The target is large ribosomal subunit protein uL18 from Geobacter metallireducens.

Target sequence: MSPLAQKKVAHLKRKTRVRKKIRGTTDRPRLNVYKSARHIYAQIIDDVTGVTLVSASTVQDESDALKYTGNVEAAKCVGAMVAKKALEKNITSVVFDRNGFLYHGRVKALADSARENGLSF

Starting minibinder sequence: GARRRILEIVRRLADRAEAEDLDNEEAFELAERAAEREVRRLRREFGGDVTKEELFAAFFQYRDRRRRQ

All structures and binding outcomes here are computed predictions, and none comes from an experiment.

The first variant changes the binder's Asp21 to Gly in a loop, along with Asn24 to Asp and Phe28 to Met in helix 2. The predicted outcome is a loss of binding. Position 21 has no stable contact either way. Asp24 forms a salt bridge with target Lys15 and a hydrogen bond with target Asn99, but both it and binder Glu25 lose their packing against target Phe101. Met28 keeps much of the old ring's footprint while letting go of target Tyr41 and Val59. The new polar contacts may not repay the lost packing, though no single substitution can be blamed. The starting design remains the reference, the best design so far and the one the next variant builds on.

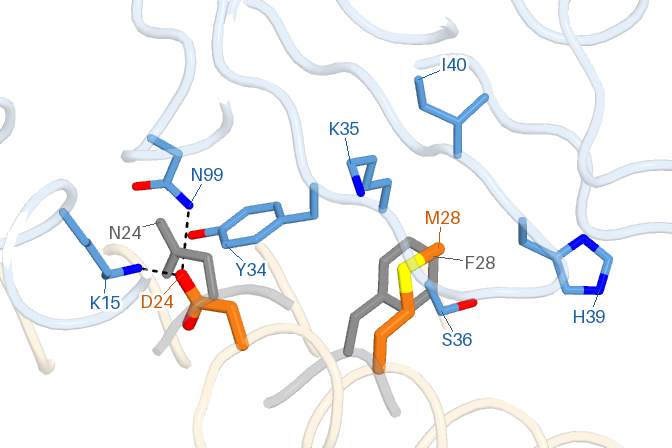
Phe28 to Met and Asn24 to Asp, with old side chains in gray, new ones in orange, and target residues including Lys15, Tyr34, His39 and Asn99 in blue. Each close-up shows one of several predicted models, with close polar atoms joined by dashes; a bond that most other predictions lack is treated as absent in the text.

Next come Asn24 to Gln in helix 2, and Phe60 to Ser and Arg68 to Glu in helix 3. This variant is expected to lose a great deal of affinity. Its position on the target is too uncertain to read new contacts from, but the old ones offer clues. Binder Phe60 rests against target Tyr34 and Tyr41, a surface that a small serine can hardly cover. Binder Arg68 pairs with target Asp97, which a glutamate would tend to repel. Either could matter, as could the longer side chain at position 24. All three are dropped.

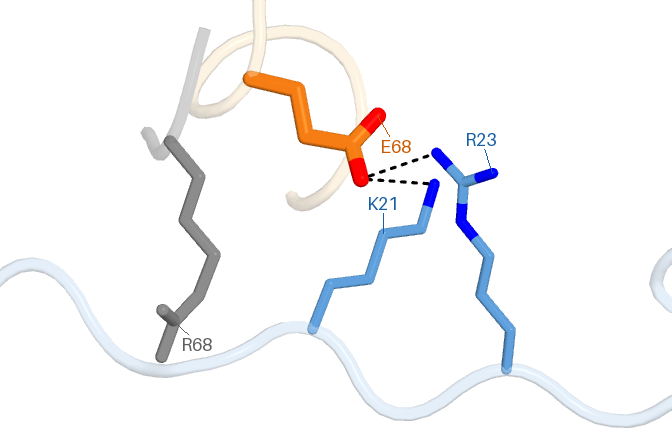
Arg68 to Glu near target Lys21 and Arg23, with the old binder superimposed on the new pose.

With Asn24 to Tyr and Arg43 to Asn, both in helix 2, the binder is predicted to bind much as before. Tyr24 keeps the packing on target Tyr34 and Phe101 and extends it to Arg19 and Asn99, while binder Glu25 and Glu26 find salt bridges with target Lys35 and Lys15. The short, neutral Asn43 gives up the salt bridge to target Asp61. Gains and losses may cancel, and the reference stays the same.

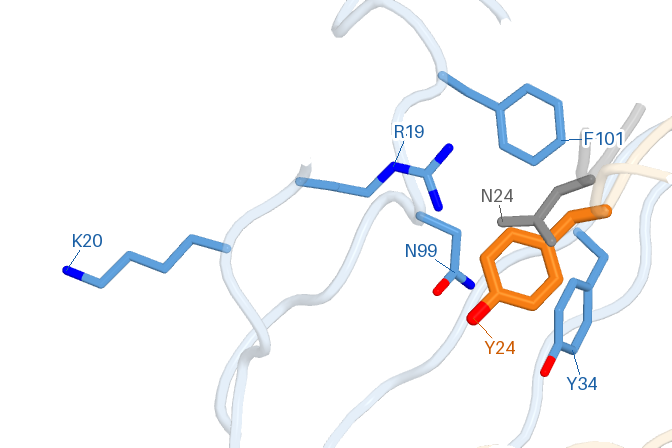
Asn24 to Tyr among target Arg19, Lys20, Tyr34, Asn99 and Phe101.

The computed outcome of Gln61 to His, a lone substitution in helix 3, is a gain in binding. Where the glutamine simply leans on target Thr52, the histidine hydrogen bonds to it and packs against target Val51. A ring with polar nitrogens can do both jobs at once, which plausibly suits this strand. Binder Asn24 also picks up a hydrogen bond to the backbone of target Asn99. The His61 variant becomes the reference.

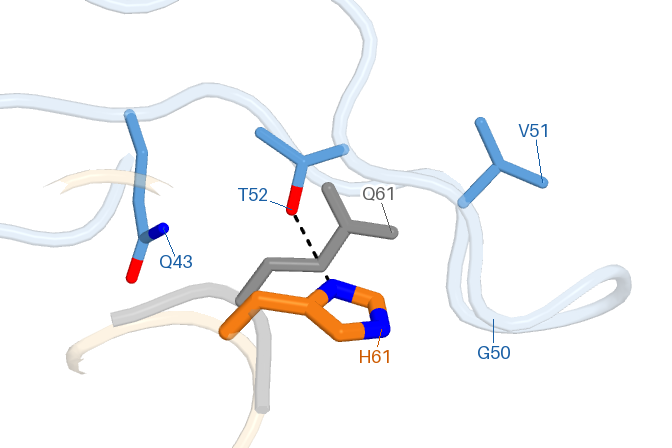
Gln61 to His beside target Gln43, Gly50, Val51 and Thr52.

The variant pairing Asn24 to Tyr with Glu32 to His, both in helix 2, is predicted to lose affinity sharply, and no reliable bound arrangement emerges. In the reference, binder Asn24 hydrogen bonds to target Asn99, and binder Glu32 hydrogen bonds to target Ser36 and lies against His39. Tyr24 was tolerated earlier, so suspicion leans toward the loss of the glutamate, although the accompanying residues differed then. Neither substitution is kept.

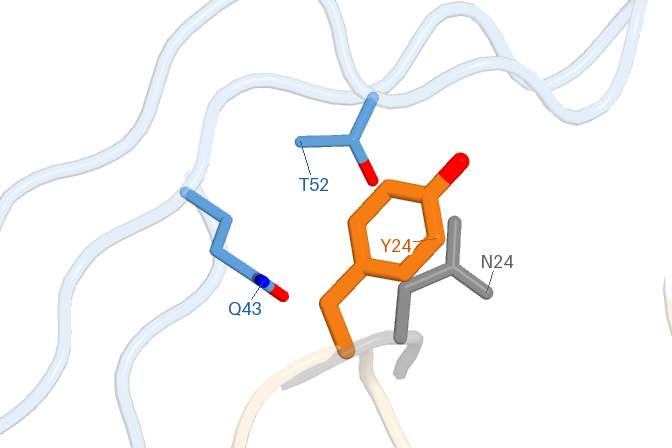
Asn24 to Tyr with target Gln43 and Thr52, the old binder overlaid on the new pose.

With Phe28 to Met and Ala31 to Leu, about a turn apart on helix 2, the binder is expected to bind less avidly. Met28 still touches target Lys35, Ser36 and His39 but loses Tyr34, Ile40 and Tyr41. Leu31, like the alanine before it, makes no lasting contact with the target. Thinner packing on the tyrosines is a plausible cost, and new contacts from binder Asp21 to target His11 and Arg14 do not appear to offset it. The reference is unchanged.

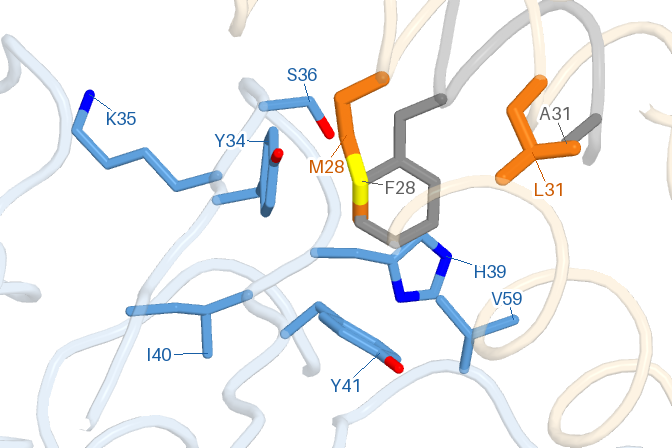
Phe28 to Met and Ala31 to Leu, with target residues including Tyr34, Ser36, His39 and Tyr41.

Phe28 to Met now joins two helix 3 substitutions, Leu55 to Phe and His61 to Gln. The modelled outcome is no real change in binding. Here Met28 holds on to target Tyr34 and Tyr41, giving up His39 and Ile40 instead. Position 55 stays off the target, and Gln61 hydrogen bonds to target Thr52 while packing against Gly50 and Val51. Glutamine thus seems able to do the histidine's job in some settings. None of these changes is carried forward.

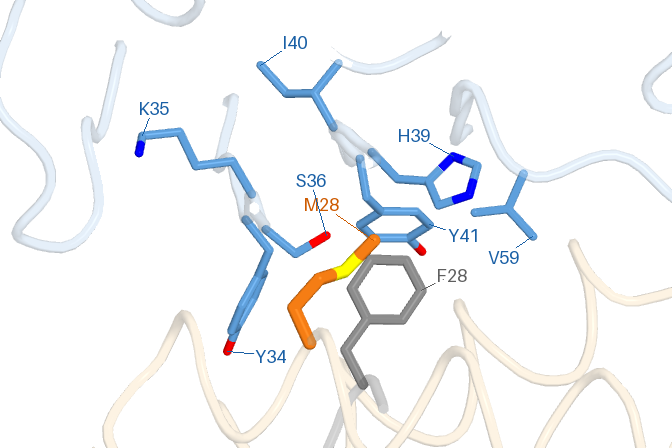
Phe28 to Met, shown with target residues including Tyr34, Lys35, Ser36 and Tyr41.

Another variant combines Glu25 to Asp and Phe28 to Leu in helix 2 with Ala57 to Leu in helix 3. It is predicted to lose much of its affinity, and it cannot be placed on the target with confidence. The shorter Asp25 might fall short of target Ser36 and Phe101, and Leu28 lacks the flat ring that spans target Tyr34 and Tyr41. Binder Ala57 only grazes target Tyr41 and Ser55, but a leucine could crowd them. These possibilities cannot be separated, and the reference stands.

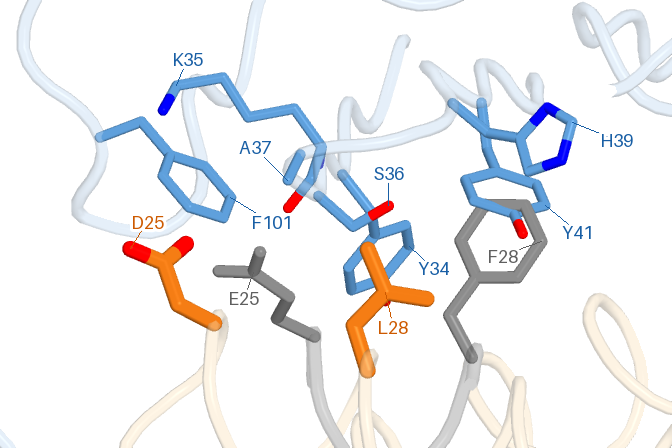
Phe28 to Leu and Glu25 to Asp, with target residues including Tyr34, Ser36, Tyr41 and Phe101.

With Phe28 to Met and Phe60 to Ile, one on each contacting helix, the binder is predicted to bind slightly more avidly. Met28 narrows its contacts to target Tyr34 and Tyr41. Ile60 keeps both tyrosines and also reaches target Gln43. Nearby, binder Asn24 gains a hydrogen bond to target Tyr34, and binder Glu29 gains one to the backbone of target Ala37. The two nonaromatic side chains may fit around the tyrosines well as a pair, though neither is tested alone. This variant becomes the reference.

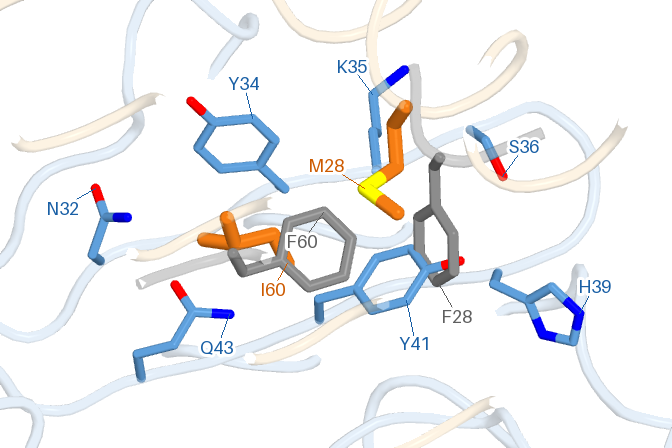
Phe28 to Met and Phe60 to Ile, with target residues including Tyr34, Tyr41 and Gln43.

The next variant makes Ala31 to Ile in helix 2 and two reversions in helix 3, Ile60 to Phe and His61 to Gln. The predicted outcome is weaker binding. Ile31 does not engage the target, and Gln61 keeps a hydrogen bond to target Thr52. Phe60 meets both target tyrosines but not Gln43, and binder Asn24 loses its hydrogen bond to target Tyr34. This fits a preference for Ile60 alongside Met28, though added bulk at position 31 or the change at 61 could also contribute. The variant is set aside.

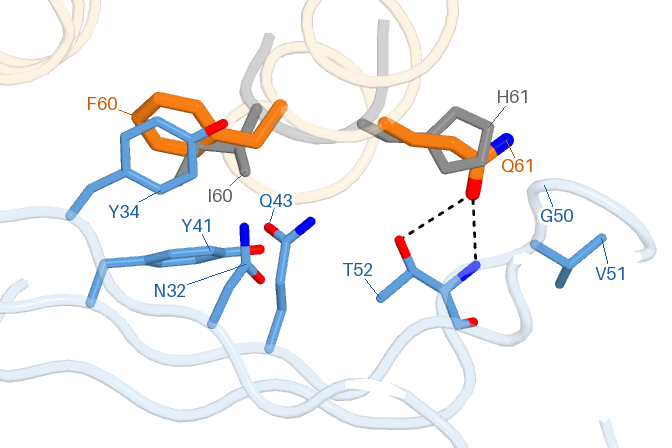
His61 to Gln and Ile60 to Phe, with target residues including Tyr34, Tyr41, Gln43 and Thr52.

The variant carrying Phe56 to His and Arg63 to Trp, both in helix 3, is expected to gain affinity. Their partners stay the same: His56 sits against target Tyr41 and Val59, and Trp63 against target Tyr34. Tryptophan may offer the tyrosine a broader surface, while histidine keeps a ring in place but makes it more polar. Next door, binder Asp64 gains hydrogen bonds to target Asn32 and Tyr34, so part of the benefit could be indirect. The two substitutions enter the reference together.

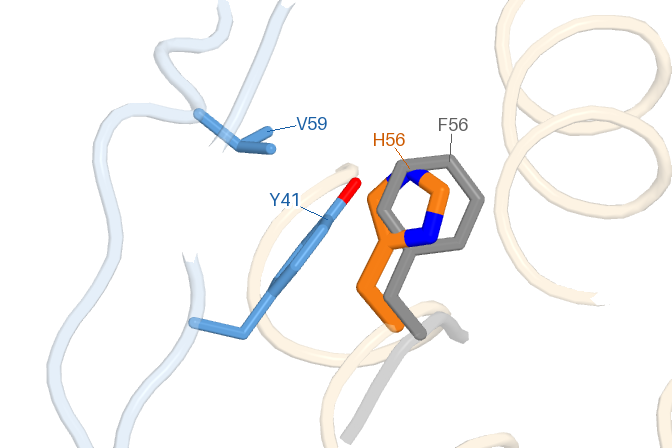
Phe56 to His next to target Tyr41 and Val59.

With Thr51 to Val, in the loop before helix 3, the modelled binder holds the target less avidly. Threonine rests against target Asp61, and valine, similar in size but lacking the hydroxyl, loses that contact. A purely nonpolar side chain is probably a poorer neighbor for a carboxylate. Farther away, binder Glu32 stops packing against target Tyr41, and binder His61 loses its hydrogen bond to target Thr52. The reference keeps Thr51.

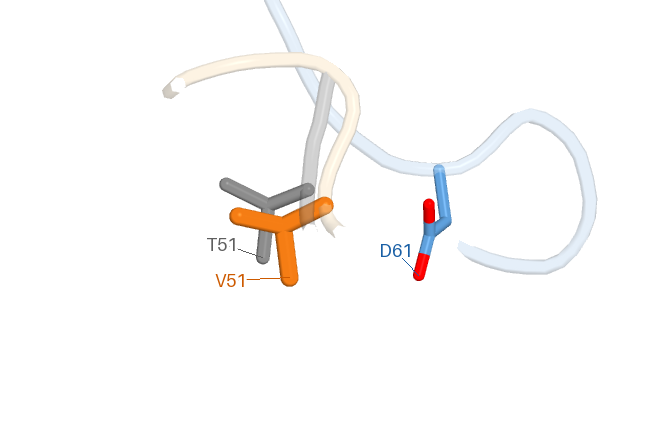
Thr51 to Val beside target Asp61.

Asp21 to Gly in the first loop, Glu36 to Pro in helix 2 and His61 to Gln in helix 3 are tried together. The computed outcome is a gain in binding, which the contacts do not readily explain. Gly21 gives up a hydrogen bond to target His11 and a salt bridge with target Lys15. Pro36 loses a faint touch on target Ser63, and proline usually strains a helix. Gln61 hydrogen bonds to the backbone of target Gly50 rather than to Thr52, and the backbone of binder Ala57 gains a hydrogen bond to target Gln43. The binder may simply sit a little differently. All three substitutions are kept.

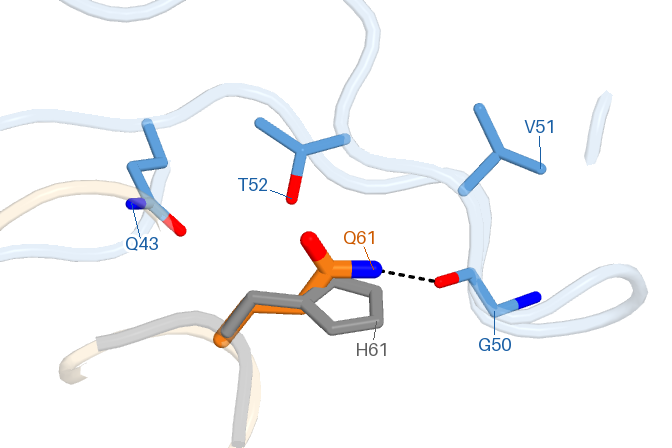
His61 to Gln beside target Gln43, Gly50, Val51 and Thr52.

The Ile9 to Val variant, altered in helix 1, is predicted to keep about the affinity of the reference. Neither side chain has a steady contact with the target, so trimming one carbon plausibly matters little. Binder Arg65 gains contacts with target Gly50, and binder Arg68 with target Lys21, without a clear benefit. Ile9 stays.

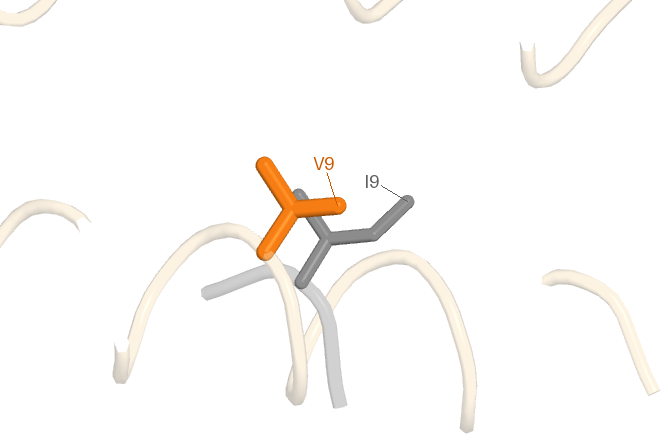
Ile9 to Val, with no target residue near enough to be drawn.

The best design overall therefore carries Asp21 to Gly, Phe28 to Met, Glu36 to Pro, Phe56 to His, Phe60 to Ile and Arg63 to Trp, with position 61 back at its original glutamine. It is predicted to bind far better than the starting design, and its interface is modelled with confidence.

Final sequence: GARRRILEIVRRLADRAEAEGLDNEEAMELAERAAPREVRRLRREFGGDVTKEELHAAFIQYWDRRRRQ

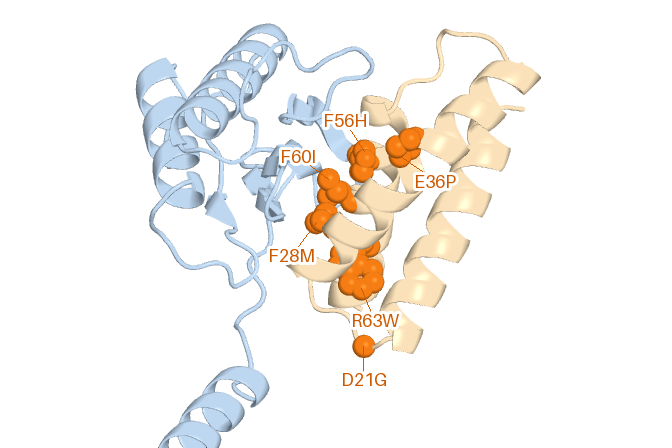
The whole final complex, with the target in pale blue, the binder in pale orange and the side chains that differ from the start as orange spheres.

For this target, the predictions favor a binder whose helices 2 and 3 close around target Tyr34 and Tyr41. Binder positions 28 and 60 call for sizable hydrophobic side chains, with Met and Ile together slightly ahead of two phenylalanines. Rings at 56 and 63 complete the patch, where His and Trp are favored as a pair.

Around that center, the predictions favor polar partners. On the binder, Asn24 and Glu25 cover target Phe101, Glu32 hydrogen bonds to target Ser36 and Tyr41, and Asp64 and Arg68 form salt bridges with target Arg30 and Asp97 respectively. Threonine is preferred to valine at binder position 51, beside target Asp61. Binder position 61 suits a side chain that can hydrogen bond to the target's Gly50 to Thr52 strand: His wins the only isolated comparison, but Gln serves in the best design.

The predictions argue against combinations that strip packing from the two tyrosines or add bulk at binder position 31. The steepest predicted losses come with Ser60 and Glu68, with His32, and with Asp25, Leu28 and Leu57. Each of these appears only in company with other substitutions, so all deserve caution, but none is individually shown to be the cause.